# Mutations at the interface between a nanobody and a DUF2283 domain protein

The surface covered by the nanobody on its target, a DUF2283 domain-containing protein from Alphaproteobacteria, spanned a set of strands, their adjoining loops and a helical flank. It presented aromatic side chains interspersed with acidic and basic ones. All structures and binding effects described here were computed, and none was measured.

Target sequence: MNDISTFIVRYDRTNDVLYIATKSAPAARGVQDAWGILWRYAGDGDLIGATIMDFDELWGDRTAELAAKLASSFDIPEPQTEITLDHILDR

Starting nanobody sequence: QVQLQESGGGLVQAGGSLRLSCAASGSSLRRYEVGWYRQAPGKLRELVAAISVDGLTKYADSVKGRFTISRDNAKNTVYLQMNSLKAEDTAVYYCNAKNPRRETGSDYWGQGTQVTVSS

Here is the predicted structure of the unmutated complex.
Amino acid sequence: MNDISTFIVRYDRTNDVLYIATKSAPAARGVQDAWGILWRYAGDGDLIGATIMDFDELWGDRTAELAAKLASSFDIPEPQTEITLDHILDR
Amino acid sequence: QVQLQESGGGLVQAGGSLRLSCAASGSSLRRYEVGWYRQAPGKLRELVAAISVDGLTKYADSVKGRFTISRDNAKNTVYLQMNSLKAEDTAVYYCNAKNPRRETGSDYWGQGTQVTVSS
Repeated sequence: MNDISTFIVRYDRTNDVLYIATKSAPAARGVQDAWGILWRYAGDGDLIGATIMDFDELWGDRTAELAAKLASSFDIPEPQTEITLDHILDR
Repeated sequence: QVQLQESGGGLVQAGGSLRLSCAASGSSLRRYEVGWYRQAPGKLRELVAAISVDGLTKYADSVKGRFTISRDNAKNTVYLQMNSLKAEDTAVYYCNAKNPRRETGSDYWGQGTQVTVSS
């Protein structure tokens, strides 16, 4: 299997749901954390994505904090993550 | 493998303070999200406070402004400072550690520490 380490983001503006994928592997399990983020894992336990409900409502004024959390979990650059979130929110 | 040990519980009068500690051994907590949960008799276990790997905190509405979670990675310990305690805070308090980068099939839990708040 060829893993492509890409950070793909899709925002469902109607339902205010942000979908994040870092791999195209099938999700085997989702785990919701204390902040309500649903983390998706592959069958081998590897983190492959996240689903964030109420994205603008809960995180719209807190994109720096969300970026830090996503960057830490996905092991990706925090500044680029924040820029991406701000673009999604048209800012 | 992470082993968690809670301490600092006890009997305290309403309005008083306690500081709970969750000390880890076997592995560093720096890569774990850590939460404090509590369970009173006949009730479901509920989140009290959580702290992310980067220090983002979350609190149950019932404890906001009274409780503070903090992390000391050098001591491999997470704390819950509990001020202005009320009778409804009486419960067994548990700490929990979860690695957000890898699903392992189980979280790590401590044994719990009893907090009893008297009038």

Residues are numbered sequentially along each chain, without an antibody numbering scheme. In the starting model, the nanobody's second complementarity-determining region (CDR2) gathered around target W35 and reached the helical flank, while CDR3 ran from target R29 and Y41 to the acidic loop residues D46 and D75. In CDR1, E33 formed a salt bridge with target K69. Each variant was compared with the parent sequence, meaning the best design up to that point.

## T104D

Predicted affinity was essentially unchanged after T104D. Neither threonine nor aspartate at this CDR3 position made a steady contact with the target, so the added charge apparently had nothing to act on. T104 was retained.

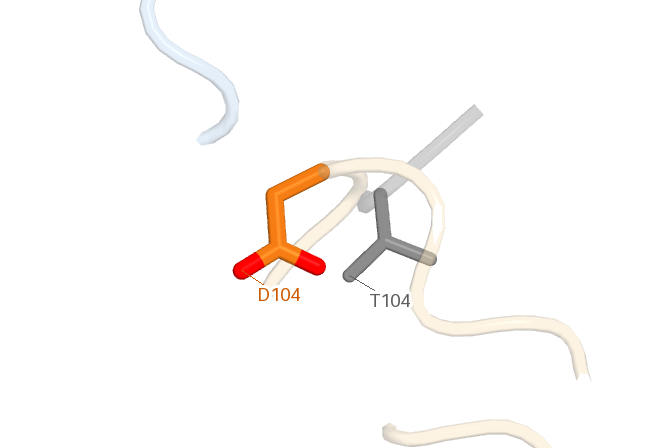
Close-up of T104D, with the old side chain in gray and the new one in orange; target residues, blue in the close-ups, are too distant to be drawn here. Each close-up shows one of several predicted models, with close polar atoms joined by dashes; only those that persist from model to model count as bonds in the text.

## R101Y

R101Y was expected to weaken the complex severely. In the parent sequence, this CDR3 arginine formed a salt bridge with target D75, packed against S73 and D75, and hydrogen-bonded to the backbone of S72, while its own backbone paired with that of target L47. The tyrosine variant could not be placed reliably on the target. A neutral, rigid ring was probably a poor substitute for a long cation reaching toward an aspartate.

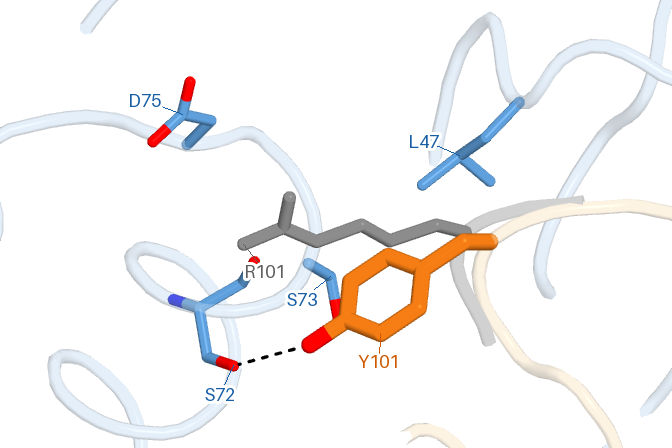
R101Y shown with target L47, S72, S73 and D75.

## R102Y

R102Y marked a decline in predicted affinity from the parent sequence. The neighboring CDR3 arginine had engaged an acidic target loop, forming a salt bridge with D46, hydrogen-bonding to the backbone of D44 and resting on G45. Tyrosine only grazed target Y41, G45 and D46, suggesting that aromatic bulk could not make up for the lost charge pairing.

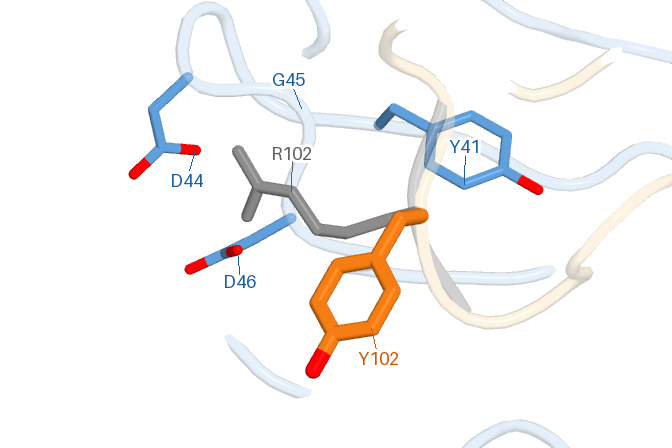
R102Y shown with target Y41, D44, G45 and D46.

## R101H

Introduced into the parent sequence, R101H greatly impaired modelled binding. As with tyrosine, no dependable binding geometry emerged to replace the arginine's contacts around target S72 and D75. Histidine is shorter and mostly uncharged at neutral pH, so both results pointed to a need for reach, positive charge or both.

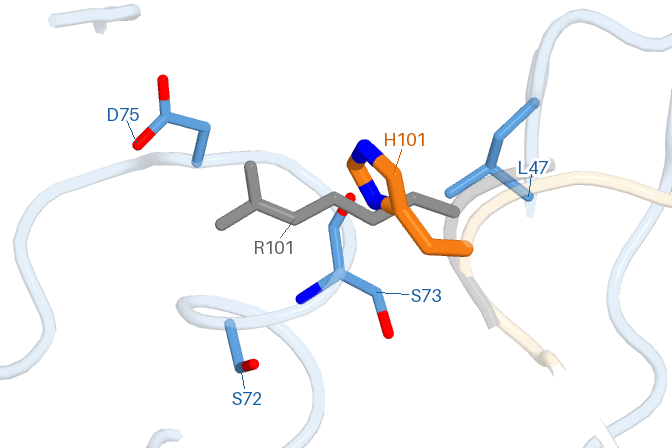
R101H shown with target L47, S72, S73 and D75.

## P100D

Predicted affinity fell sharply after P100D. The CDR3 proline had made a backbone hydrogen bond to target Y41, whereas the aspartate variant had no well-defined position on the target. Aspartate could in principle keep such a bond, so the cost may have come from placing a negative charge beside an aromatic surface.

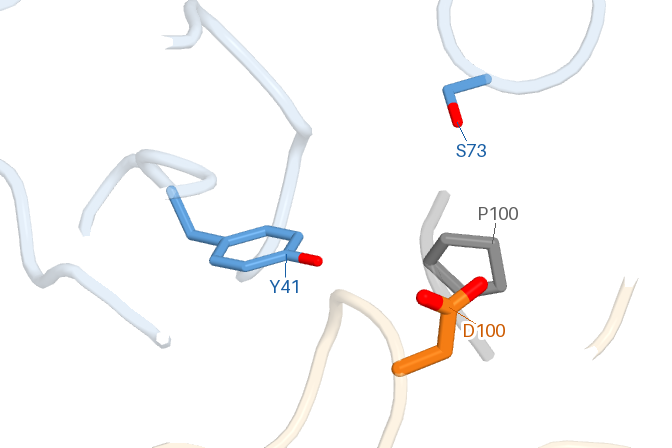
P100D shown with target Y41 and S73.

## L56N

L56N was expected to destabilize the complex substantially. The CDR2 leucine had packed against target W35, W59 and E65, and with asparagine the arrangement of the two proteins became uncertain. The side chains are similar in size, which suggested that the tryptophans favored a nonpolar partner over an amide that is costly to remove from water.

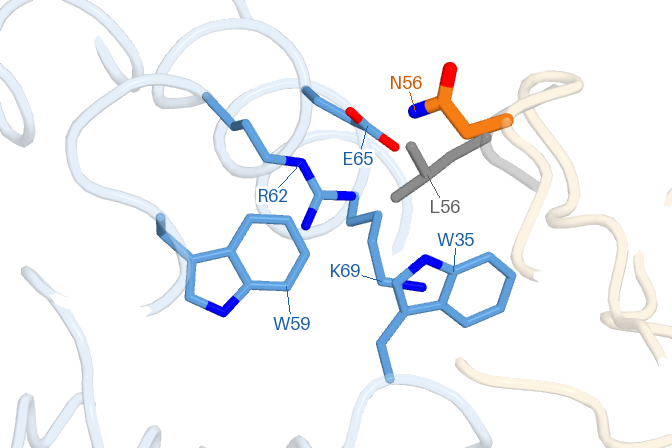
L56N shown with target W35, W59, R62, E65 and K69.

## D54G

D54G ranked below the parent sequence in predicted affinity. In CDR2, the aspartate had rested on target A68 and hydrogen-bonded to S72, both on the helical flank. Glycine kept no steady contact there. Losing the side chain plausibly explained the decline, although a more flexible loop may have contributed.

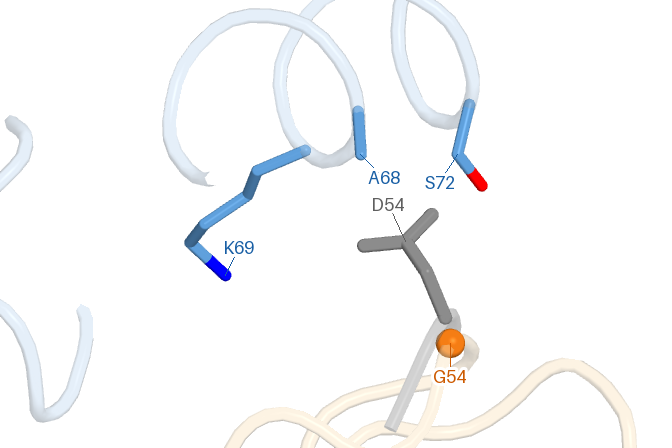
D54G shown with target A68, K69 and S72.

## P100I

Placed in the parent sequence, P100I improved modelled binding. Isoleucine kept the backbone hydrogen bond to target Y41 and added packing against W39, which proline had not provided. Its branched hydrocarbon probably suited the face of the indole ring.

Contacts also shifted elsewhere. Nanobody E33 gained a hydrogen bond to the backbone of target A34, and D54 and L56 packed against target K69, while R101 lost its backbone pairing with target L47. The benefit may therefore have extended beyond local packing. P100I was carried forward into the parent sequence.

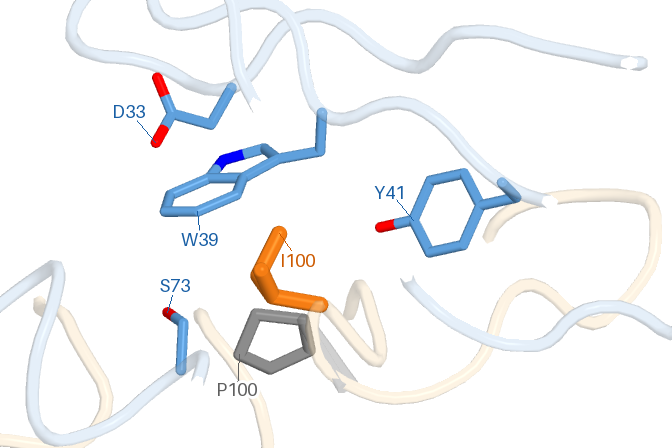
P100I shown with target D33, W39, Y41 and S73.

## L56R

Predicted affinity was much reduced after L56R. Leucine now lay against target W35, W59, E65 and K69, but arginine retained only the packing on E65, without forming a salt bridge. Nanobody D54 also lost its packing on target A68 and K69. Giving up the tryptophan contacts appeared to loosen the neighboring part of CDR2 as well.

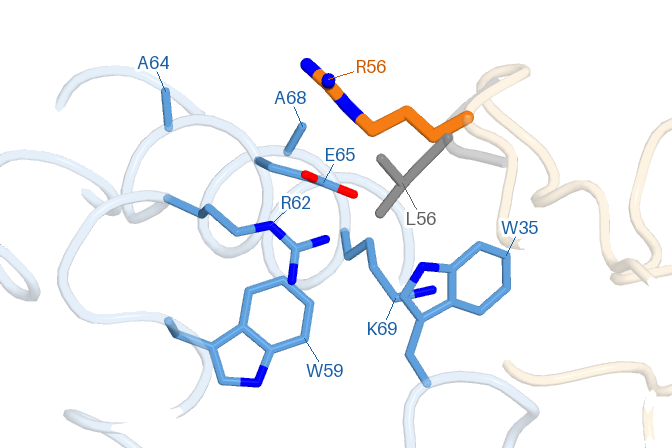
L56R shown with target W35, W59, R62, A64, E65, A68 and K69.

## Y32F

Y32F was expected to leave the strength of the complex about the same. Neither ring at this CDR1 position contacted the target steadily, so removing the hydroxyl had little direct consequence. Elsewhere, the model gained a salt bridge from nanobody E33 to target K69 and a hydrogen bond from R101 to the backbone of target S72, while D54 and L56 lost their packing on K69. These shifts brought no net advantage, and Y32 was retained.

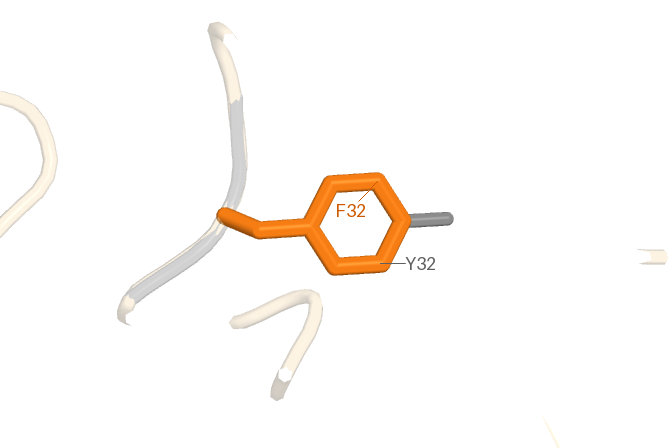
Close-up of Y32F, with no target residue near enough to be drawn.

## E103N

E103N represented an improvement in predicted affinity over the parent sequence. The CDR3 glutamate had packed on target R29 and Y41, formed a salt bridge with R29 and paired its backbone with that of G45. Asparagine preserved the Y41 and G45 contacts but exchanged the salt bridge for a backbone hydrogen bond to R29, and nanobody T104 gained one to R29 as well.

Exposed salt bridges often contribute little, because water competes for both charges. The shorter, neutral residue may have let the loop settle against R29, and may also have eased repulsion from the acidic loop bearing target D44 and D46. E103N joined P100I in the parent sequence.

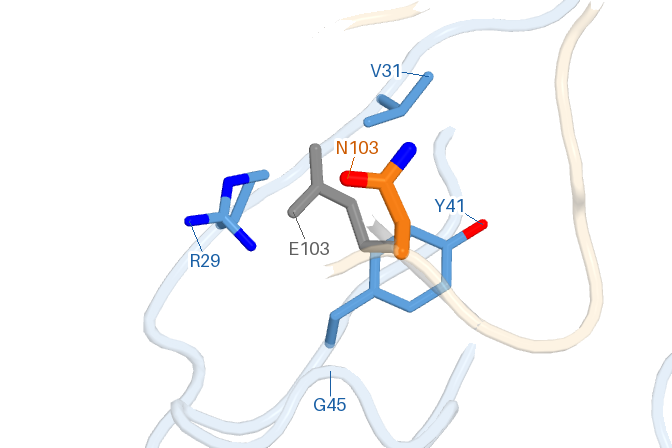
E103N shown with target R29, V31, Y41 and G45.

## L56I

In the updated parent sequence, L56I impaired modelled binding. Isoleucine still packed on target W35, E65 and K69 but no longer reached W59, and a new hydrogen bond from nanobody N103 to target R29 did not compensate. Because the two isomers are similarly hydrophobic, shape seemed to matter: leucine branches farther from the backbone and could span both tryptophans.

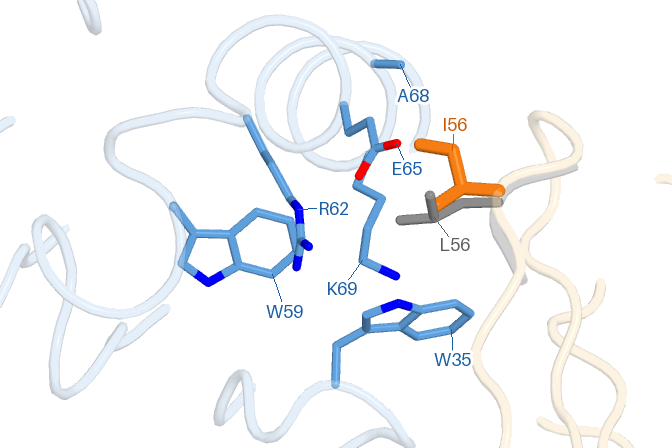
L56I shown with target W35, W59, R62, E65, A68 and K69.

## I100R

Predicted affinity was reduced after I100R. Arginine kept both the packing on target W39 and the backbone hydrogen bond to Y41, and added a further hydrogen bond to Y41. Nanobody D54 also gained a hydrogen bond to target S72. However, E33 lost its bond to the backbone of target A34, K98 its packing on V31, and R102 its packing on G45. The long, charged side chain seemed to be accommodated at the expense of the surrounding fit.

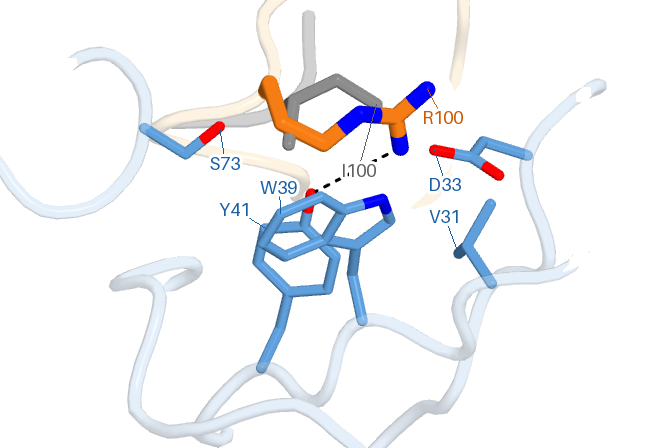
I100R shown with target V31, D33, W39, Y41 and S73.

## S52L

S52L was expected to weaken the complex considerably. The small CDR2 serine had packed directly on target W35, and the leucine variant yielded no reliable docked structure. Although leucine often pairs well with tryptophan, there was probably too little room for it here.

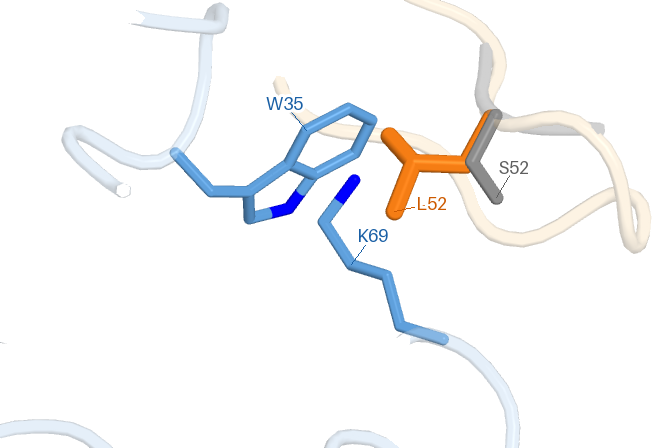
S52L, with the variant laid onto the earlier design's pose, shown with target W35 and K69.

## S52T

S52T fell short of the parent sequence in predicted affinity, though less severely than S52L. Threonine maintained the contact with target W35, but nanobody D54 lost its packing on target A68. Even an extra methyl group may have nudged CDR2 away from the helix, consistent with a tight size limit at position 52.

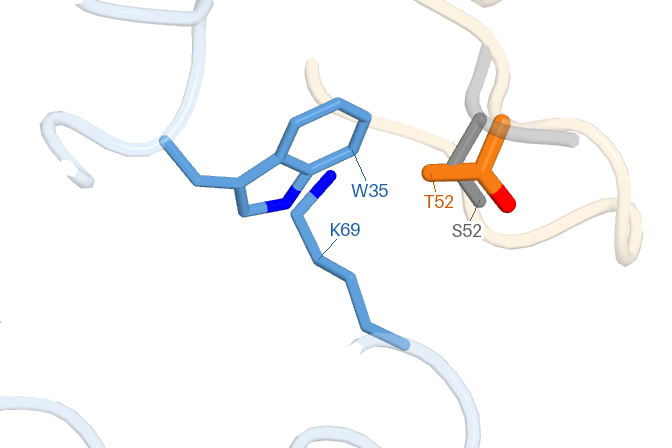
S52T shown with target W35 and K69.

## I100K

Substituted into the parent sequence, I100K severely impaired modelled binding. In place of isoleucine's contacts with target W39 and Y41, the lysine variant offered no trustworthy binding mode. Together with aspartate and arginine, it suggested that this site disfavored charge of either sign. Arginine may have fared less badly because its flat guanidinium group suits aromatic neighbors better.

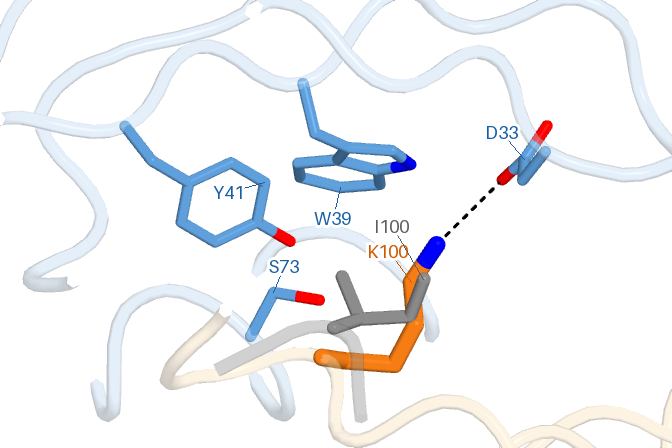
I100K shown with target D33, W39, Y41 and S73.

## L56H

Predicted affinity was lower after L56H. Histidine packed only on target E65, giving up leucine's contacts with W35, W59 and K69, and nanobody T104 lost its backbone hydrogen bond to target R29. The polar ring appeared unable to fill the space beside the tryptophans as leucine did, so L56 was retained.

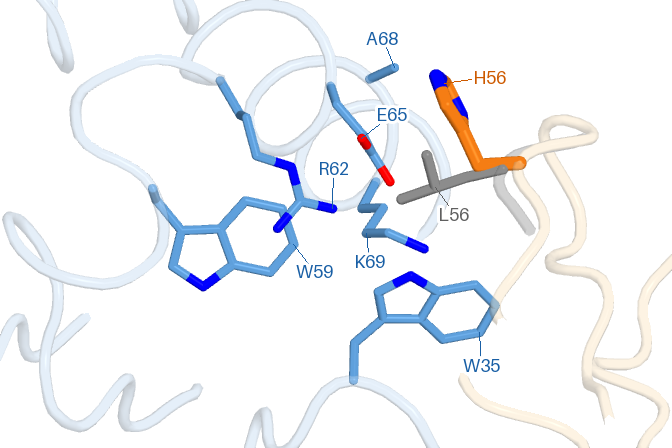
L56H shown with target W35, W59, R62, E65, A68 and K69.

## The resulting design

The best design carried P100I/E103N, both in CDR3. It was predicted to bind far better than the starting nanobody, although confidence in its modelled interface was only moderate.

Final nanobody sequence: QVQLQESGGGLVQAGGSLRLSCAASGSSLRRYEVGWYRQAPGKLRELVAAISVDGLTKYADSVKGRFTISRDNAKNTVYLQMNSLKAEDTAVYYCNAKNIRRNTGSDYWGQGTQVTVSS

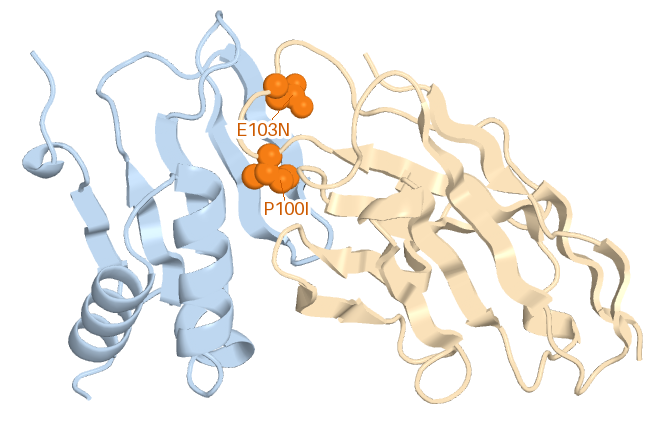
The whole final complex, with the target in pale blue, the nanobody in pale orange and the side chains that differ from the start as orange spheres.

## What the predictions favored

In CDR3, the predictions favored a nonpolar, branched isoleucine at position 100 against target W39, followed by arginines at 101 and 102 paired with target D75 and D46. At 103, neutral asparagine was preferred to glutamate, with the loop's backbone hydrogen-bonding to target R29 and G45. Charged residues at 100 were disfavored, as were the rings tested in place of either arginine.

In CDR2, the predictions favored a small serine at 52 against target W35, aspartate over glycine at 54 on the helical flank, and leucine at 56 spanning target W35 and W59. They argued against added bulk at 52 and against polar, charged or differently branched residues at 56. Nanobody E33, L47, A50, K58 and K98 also contacted the target but were never varied, while the mutations tried at 32 and 104 made little difference. Overall, the models favored closely fitted side chains on the target's tryptophans and positive charge directed at its loop aspartates D46 and D75.